Editing a nanobody against a Lactobacillus glucitol/sorbitol porter component

The target is component IIA of a PTS family glucitol/sorbitol porter from Lactobacillus.

Target sequence: MKWKAKILEVGKQAIDPRENIIIMFGNNATDELMNVSVIQEFDKDNSLDNFIFEKGDQVKINDHLYKALGAGRLVADDMKEMGHVTLVFIDQVPEQLMKNAIYLQKSDEETIPNFKVNDEIEYIHGEELN

Starting nanobody (the binder), numbered sequentially along the chain: QVQLAESGGGLVQPGGSLRLSCSASGGIFDALMIGWYRQAPGKQRELVASIFIAVPNRTNYADSVKGRFTISRDNVEKRVYLEMNNLKPEDTAVYYCNAIKGLNEYWGQGTQVTVSS

Predicted complex (target, then binder):
């Protein structure tokens, strides 16, 4: 199953290349949340009612595919309710997961994504079809 | 249903220090973001500092307070602090705790900070 979103806005303080965290939010976020978030809008045909995401799933940002090392227990609910998830780019998952985070595998040599308006993100549960 | 409580305000001489504290009924750590705002007489309320609770070490500061003020959280006491050092008369204001929980925004009633010789 796949849920595809387009980036509508990138908050002024949403991306810092020295950090490994990007906050995703739907277009109903408060002004303060918008300032620190990347705003995503899902396709109308991709209902979030069935959204599920867990370890071993994948996130595709433009042409780059990230393997999920872990996902917090509230990610599905926060995505359905607010379009919200925190993306954490890391090579080793911590013992305790943040409830609202997806942990995506990234080597130390890679930079975090630099989202632009009209970029695409896909949340992929299960094996990706060829 | 969320009630915010600020403490730690008061009168201090220039160059002094104060530590503000914010707590919330219903758990401050259920919030997505906690911020400190201030409003001086005749001025608009302005952001002083903010911290994103759900991720470690994500903080923002107004330029006027960078290097003097520090926002932090205490996971054991479940509080957010604003440590204010090297205080100046222009820091005199009512300081408000603000919480963003889900899509809702909540404010405390404010605590007065007065910096005067």
């Amino acid at each position: 199953m796949k849920w595809k979103a387009k980036i509508l806005e990138v908050g002024k303080q949403a991306i810092d290349p020295r950090e490994n965290i990007i906050i995703m939010f739907g277009n109903n976020a408060t002004d303060e949340l918008m300032n620190v978030s990347v705003i995503q809008e899902f396709d109308k045909d991709n209902s979030l009612d069935n959204f599920i995401f867990e370890k071993g799933d994948q996130v595709k940002i433009n042409d780059h595919l990230y393997k999920a090392l872990g996902a917090g227990r509230l990610v599905a609910d926060d995505m359905k309710e607010m379009g919200h998830v925190t993306l954490v780019f890391i090579d080793q998952v911590p013992e305790q997961l943040m409830k609202n985070a997806i942990y995506l595998q990234k080597s130390d040599e890679e930079t975090i994504p630099n989202f632009k308006v009209n970029d695409e993100i896909e949340y992929i549960h299960g094996e990706e079809l060829n | 249903q969320v009630q915010l409580a600020e403490s730690g305000g008061g009168l201090v001489q220039p160059g002094g220090s104060l530590r503000l504290s914010c707590s919330a009924s219903g758990g401050i750590f259920d919030a997505l973001m906690i911020g400190w705002y201030r409003q001086a007489p005749g001025k608009q309320r302005e952001l002083v500092a903010s911290i994103f609770i759900a991720v470690p070490n994500r903080t923002n500061y107004a330029d006027s307070v960078k290097g003097r003020f520090t926002i932090s959280r205490d996971n054991v006491e479940k509080r957010v602090y604003l440590e204010m050092n090297n205080l100046k008369p222009e820091d005199t204001a009512v300081y408000y705790c603000n919480a963003i929980k889900g899509l809702n925004e909540y404010w405390g009633q404010g605590t007065q900070v007065t910096v005067s010789s």

Every structure and outcome here is a computed prediction, with no laboratory measurement behind it.

1. With leucine in place of the binder's Pro56 (CDR2) and valine in place of Leu103 (CDR3), the predicted interaction with the target is weakened. Neither this variant nor the starting sequence docks convincingly, so contacts cannot explain the difference. The starting sequence serves as the working design.

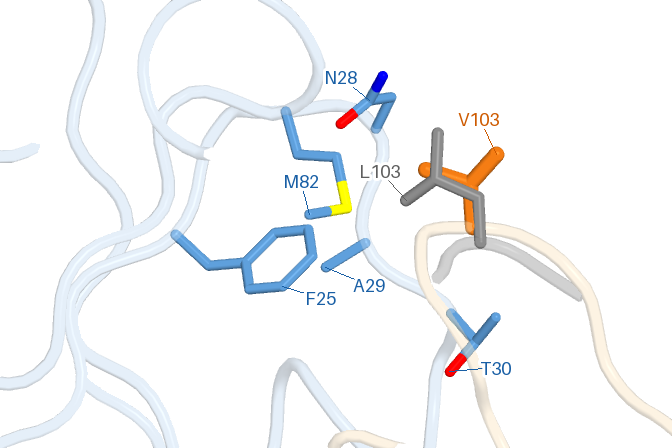
Valine in place of Leu103 near target Phe25, Thr30 and Met82, with the old side chain gray, the new one orange and the target's residues blue. Here and below, any dashes link polar atoms that lie close in one sampled model; the text counts only contacts that most of the models share.

2. Glutamine in place of Phe52, glutamate in place of Pro56 and leucine in place of Arg58 amount to a probable impairment. Together they strip CDR2 of an aromatic ring and a positive charge while adding a negative one. With no reliable pose, none can be singled out, and all are dropped.

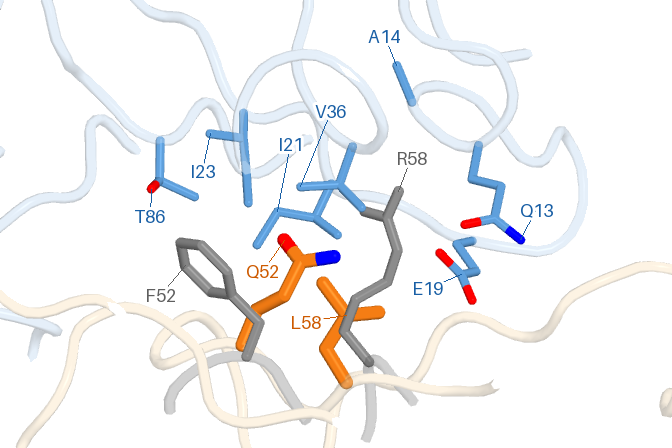
Leucine in place of Arg58 and glutamine in place of Phe52, with target Glu19, Ile21, Ile23 and Val36.

3. For the variant with aspartate in place of Ser50 (CDR2), aspartate in place of Ile100 and serine in place of Gly102 (both CDR3), predicted binding deteriorates. Two added acids might suit this acid-rich target poorly, but the placement is still too uncertain to tell. The working design stands.

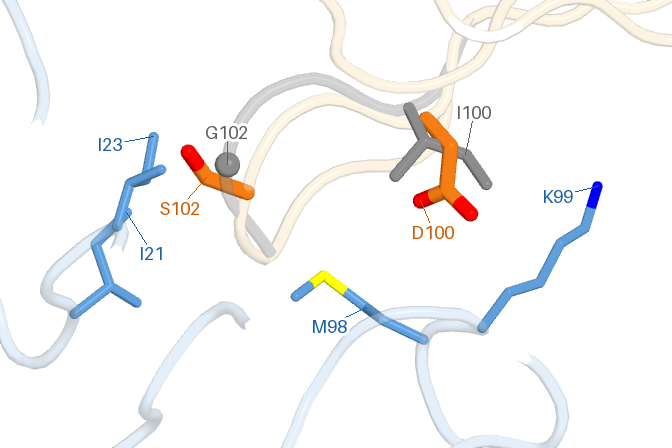
Aspartate in place of Ile100 and serine in place of Gly102 near target Ile21, Ile23, Met98 and Lys99, with the old binder laid onto the new pose.

4. The binder is altered by alanine in place of Leu32 (CDR1) and aspartate in place of Asn57 (CDR2), and its modelled grip loosens. One edit trims a hydrophobic side chain and the other adds a charge. Again there are no trustworthy contacts to consult, and neither edit is kept.

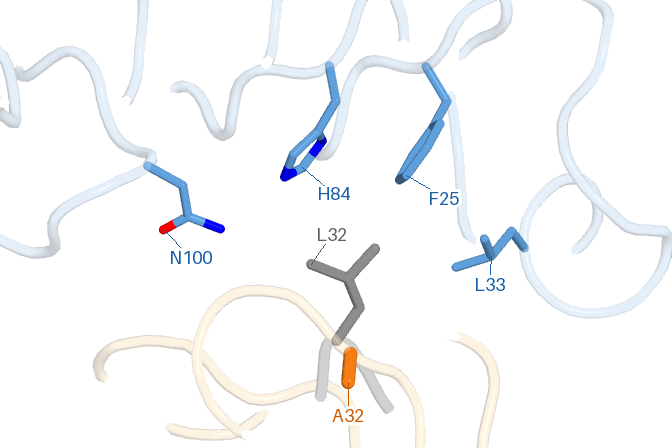
Alanine in place of the binder's Leu32, with target Phe25, Leu33, His84 and Asn100.

5. With glutamate in place of Ala54 in CDR2, the predicted interaction is strengthened. A credible pose now emerges, in which Glu54 rests against the target's Asn100. The longer, polar side chain may help settle the loop, although it forms no salt bridge and this contact hardly explains the whole effect. This variant becomes the working design.

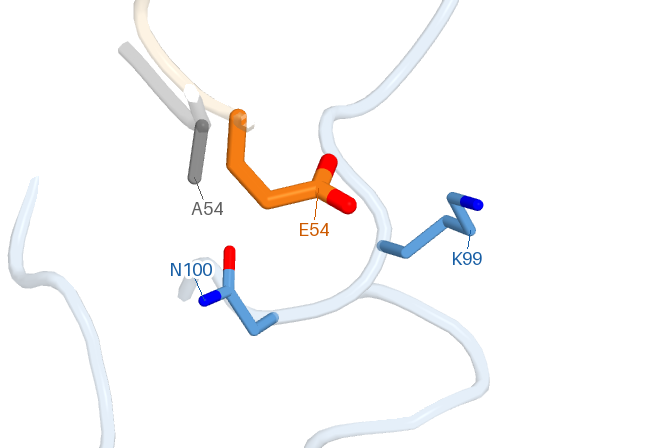
Glutamate in place of Ala54, with target Lys99 and Asn100.

6. Tyrosine in place of Phe52 and alanine in place of Pro56 are a probable wash. The ring at 52 still lies against target Ile23, and now also touches Thr86 and hydrogen-bonds to Thr86 and Asn100. Position 56 has no lasting contact with either side chain. The binder's Arg58 gains a hydrogen bond to the backbone of target Gln13 and packing against Ile21. These additions bring no net benefit, and the edits are set aside.

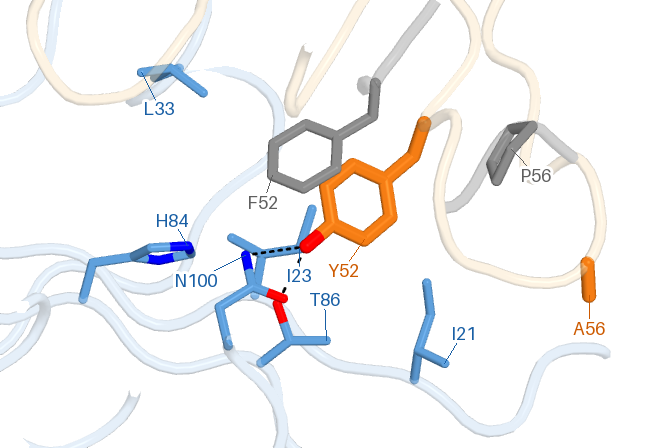
Tyrosine in place of Phe52 and alanine in place of Pro56, with target Ile21, Ile23, Thr86 and Asn100.

7. With glutamine in place of Glu54, lysine in place of Val55 and serine in place of Arg58, predicted binding persists about unchanged. The pose, however, shifts. Gln54 hydrogen-bonds to target Thr86 and Asn100. Ser58 gives up arginine's salt bridge to target Glu19 and its hydrogen bond to the Ile21 backbone. Lys55 leaves valine's contacts with target Ile21 and Met98, reaches Ala14, Ile23 and Val36, and pairs with Glu19 itself. One positive charge thus seems to stand in for another. The working design stays as it is.

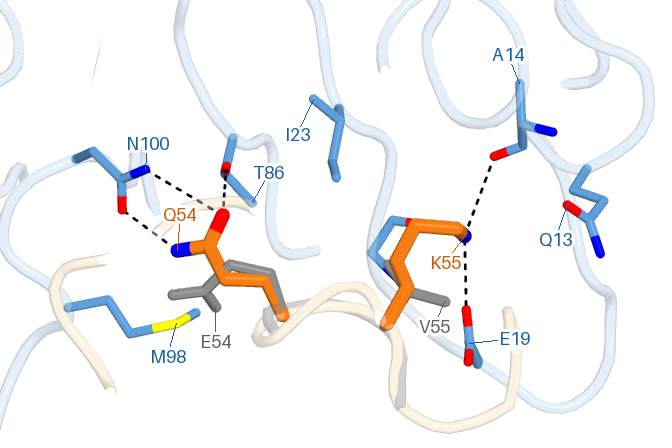
Lysine in place of Val55 and glutamine in place of Glu54, with target Ala14, Glu19, Thr86 and Asn100 and the old binder laid onto the new pose.

8. The binder is altered only by tyrosine in place of Phe52, and its modelled grip stays much as it was. The ring remains on target Ile23, the hydroxyl hydrogen-bonds to His84, Thr86 and Asn100, and the binder's Ser50 gains a bond to target Glu32. Polar groups must shed water to pair up, which may explain why extra hydrogen bonds yield so little. The edit is not adopted.

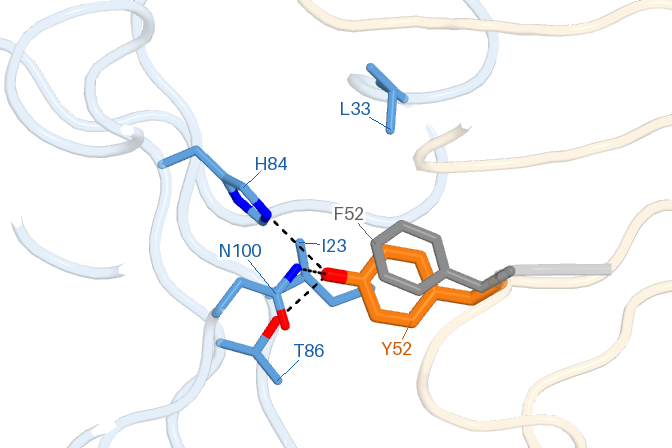
Tyrosine in place of Phe52, with target Ile23, His84, Thr86 and Asn100.

9. In the variant with tyrosine in place of Phe52, serine in place of Asn57 and glutamine in place of Ile100, the predicted interaction is strengthened. Tyr52 packs against target Ile23 and Leu33 and hydrogen-bonds to His84 and Asn100. Ser57 bonds to target Glu19, whereas asparagine had no stable partner. In CDR3, Gln100 keeps isoleucine's contact with target Leu33 and exchanges the one with Glu32 for packing and a hydrogen bond at Thr30. Since tyrosine alone is neutral, the gain presumably involves one or both of the other edits. All three enter the working design.

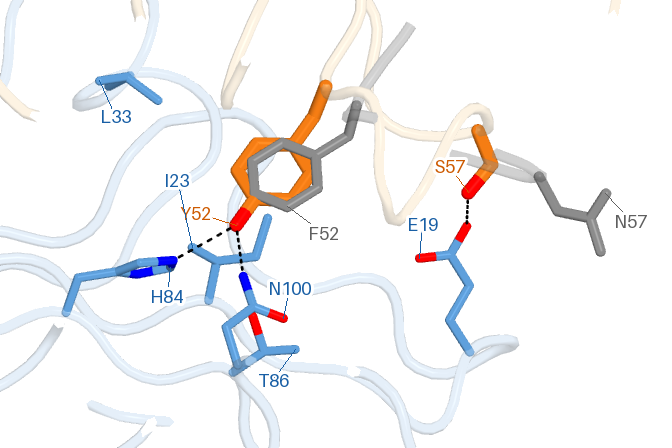
Tyrosine in place of Phe52 and serine in place of Asn57, with target Glu19, Ile23, Leu33, His84 and Asn100.

10. Tyrosine in place of Leu32 and glycine in place of Tyr52 make for a probable severe impairment. The binder no longer finds a dependable pose. Leu32 had been nestled against target Phe25 and Met82, where a bulkier, polar ring may fit badly, while glycine removes everything that position 52 laid against Ile23 and Leu33. Either could be responsible, and both are discarded.

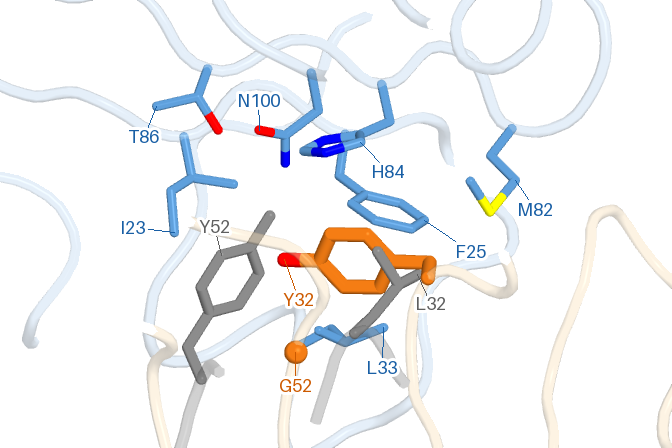
Tyrosine in place of Leu32 and glycine in place of Tyr52, with target Ile23, Phe25, Leu33 and Met82.

11. With proline in place of Ser57, predicted binding deteriorates sharply. Serine's hydrogen bond to target Glu19 goes, along with any clear docking. The earlier asparagine allowed a pose without that bond, so the likelier cause is proline's rigid backbone distorting CDR2 next to Arg58. Serine stays.

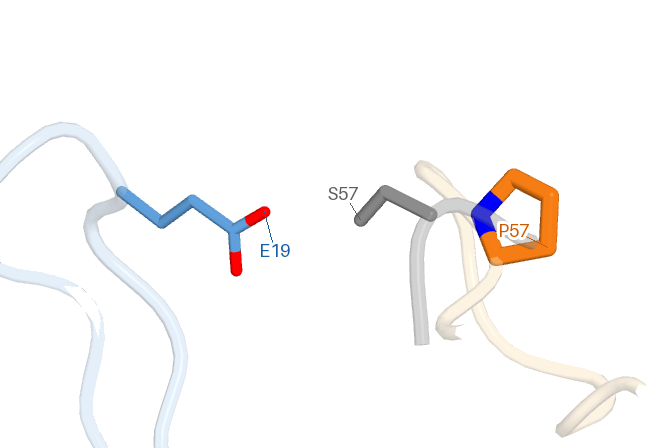
Proline in place of Ser57 near target Glu19, with the variant laid onto the earlier design's pose.

12. The binder is altered by aspartate in place of Ser57 and asparagine in place of Gly102, and its modelled grip loosens. Asp57 only grazes target Glu19, plausibly because the like charges repel. Asn102 packs against target Met82, which glycine merely brushed, and the hydrogen bond to target Glu32 passes from the binder's Tyr37 to Ser50. Charge repulsion is a reasonable suspect, but the edits are not tested separately. Neither is retained.

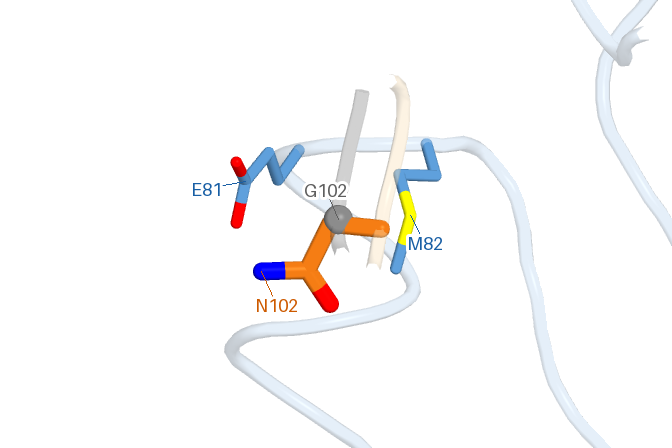
Asparagine in place of Gly102, with target Glu81 and Met82.

13. With aspartate in place of Tyr52, the predicted interaction is greatly weakened. No convincing pose survives. A short, charged side chain is presumably a poor substitute for a ring that covers the hydrophobic Ile23 and Leu33 of the target and reaches His84 and Asn100. The working design keeps tyrosine.

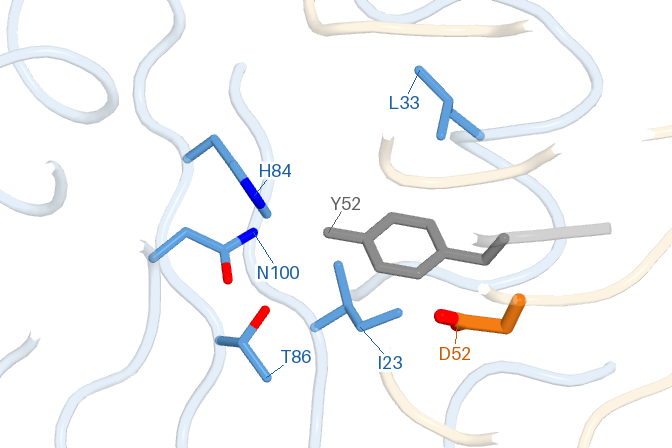
Aspartate in place of Tyr52, with target Ile23, Leu33, His84 and Asn100.

14. Threonine in place of Tyr52 is a probable impairment. The binder still docks, but Thr52 makes no sustained contact. Glu54 takes up contacts with target Ile21, Ile23 and Thr86, while Val55 loses Ile21. Threonine has a hydroxyl and phenylalanine does not, yet only phenylalanine matches tyrosine, suggesting that the ring's size and shape matter most. The edit is dropped.

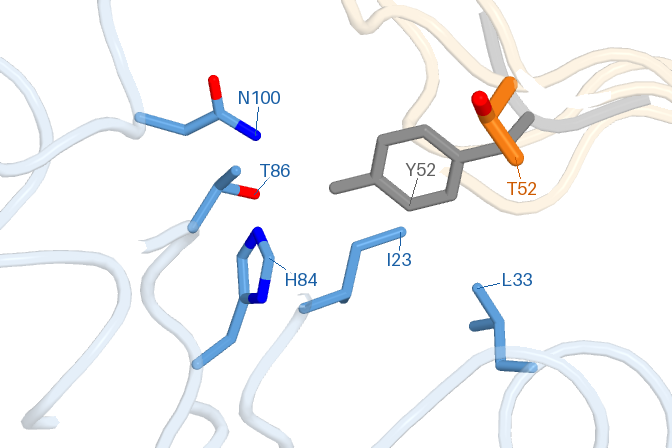
Threonine in place of Tyr52, with target Ile23, Leu33, Thr86 and Asn100.

15. For the variant with serine in place of Phe29 (CDR1) and glutamine in place of Glu105 (CDR3), predicted binding improves. Phe29 had only skimmed target Lys99. Now the backbone of Ser29 hydrogen-bonds to that lysine, and the binder's neighbouring Asp30 forms a salt bridge with it. Position 105 remains in marginal contact with target Thr30. Losing the ring may let CDR1 approach Lys99, though removing an acid at 105 could also help. Both edits join the working design.

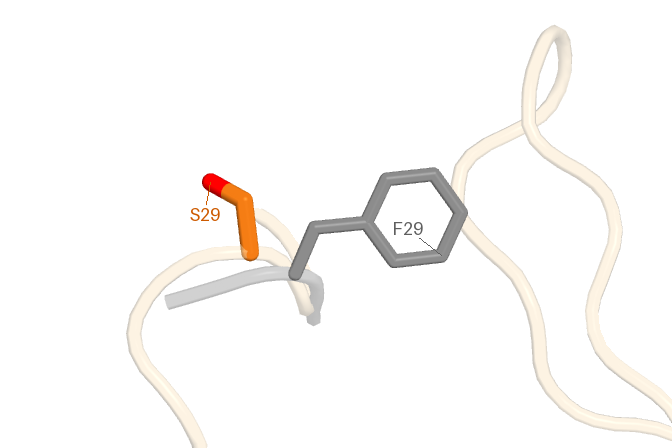
Serine in place of Phe29, with no target residue close enough to be drawn.

16. The binder is altered by phenylalanine in place of Leu32 and leucine in place of Tyr52, and its modelled grip loosens greatly. Phe32 keeps target Phe25 and Leu33 but trades Met82 for Ile23 and His84. Leu52 scarcely reaches target Ile23 and Val36, and tyrosine's hydrogen bonds vanish. The binder's Ser29 also loses target Lys99, Leu47 loses Glu32 and Arg58 loses Val36, while Asn60 gains Gln13. Moving the ring from 52 to 32 appears to unsettle the wider interface, and neither edit is kept.

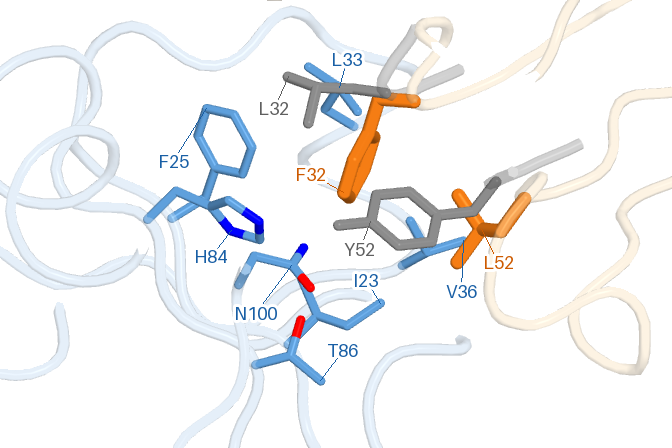
Phenylalanine in place of Leu32 and leucine in place of Tyr52, with target Ile23, Phe25, Leu33, Val36 and His84.

17. With leucine in place of Ala31, isoleucine in place of Leu32 and valine in place of Ile34, all in CDR1, the predicted interaction is preserved. Positions 31 and 34 stay out of regular contact. Ile32 holds target Leu33 and Met82 but lets go of Phe25. Tyr52 adds packing against target His84 and a hydrogen bond to Thr86, while Gln100 loses its bond to Thr30 and its packing against Leu33. A similarly sized aliphatic residue seems tolerable at 32, but the working design is unchanged.

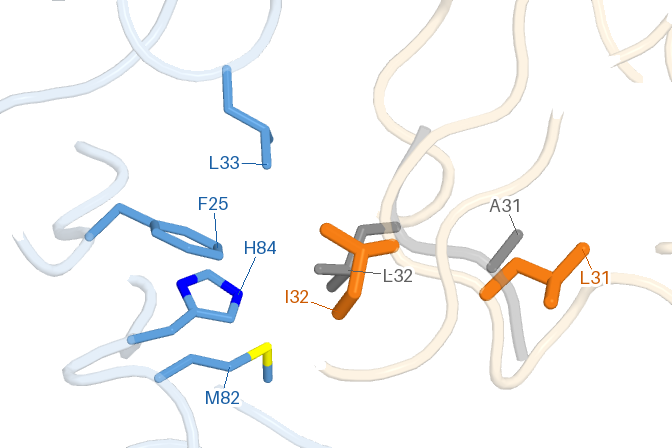
Isoleucine in place of Leu32 and leucine in place of Ala31, with target Phe25, Leu33, Met82 and His84.

18. Threonine in place of Ser50 and glutamate in place of Arg58 add up to a probable severe impairment. The pose becomes unreliable. Ser50 had only brushed target Glu32, whereas Arg58 paired with Glu19, hydrogen-bonded to the backbones of Ala14 and Ile21, and lay along Ile23 and Val36. Reversing that charge, with no Lys55 to compensate, is the likelier cause, though threonine's share is unknown. Both edits are discarded.

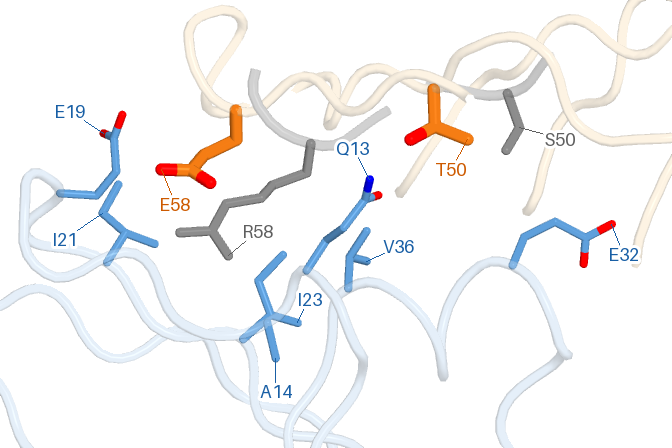
Glutamate in place of Arg58 and threonine in place of Ser50, with target Ala14, Glu19, Ile21, Glu32 and Val36.

The best design overall is variant 15, which carries Ser29, Tyr52, Glu54, Ser57, Gln100 and Gln105. It is predicted to bind far better than the start, although confidence in its modelled interface is only moderate.

Final sequence: QVQLAESGGGLVQPGGSLRLSCSASGGISDALMIGWYRQAPGKQRELVASIYIEVPSRTNYADSVKGRFTISRDNVEKRVYLEMNNLKPEDTAVYYCNAQKGLNQYWGQGTQVTVSS

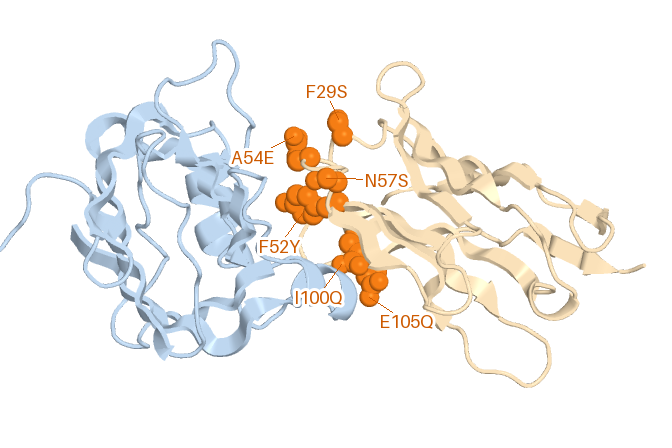
The whole final complex, with the target pale blue, the binder pale orange and the side chains that differ from the start as orange spheres.

The predictions favor a binder that covers the target's hydrophobic patch and meets the polar residues around it. The clearest preference is for an aromatic ring at binder position 52, over target Ile23 and Leu33, with tyrosine and phenylalanine about equal. A medium aliphatic side chain at 32 suits target Phe25, Leu33 and Met82. The binder's Met33, Val55 and Leu103 extend this packing.

Around the patch, the models favor a positive charge facing target Glu19, supplied by Arg58, with a small neutral serine beside it at 57. Glutamate at 54 is the only edit that helps when tried alone. Serine at 29, which accompanies the pairing of Asp30 with target Lys99, and glutamine at 100, facing target Thr30, are supported only in combination with other edits. The binder's framework contributes too, with Tyr37, Leu47 and Asn60 meeting target Glu32, and Asn60 also bonding to Asn35.

The predictions argue against short or charged residues at 52 and proline at 57. Less certainly, because those edits never come alone, they disfavor acids at 57 or 58 near target Glu19 and aromatic rings at 32. Added hydrogen bonds do not in themselves make a better predicted binder.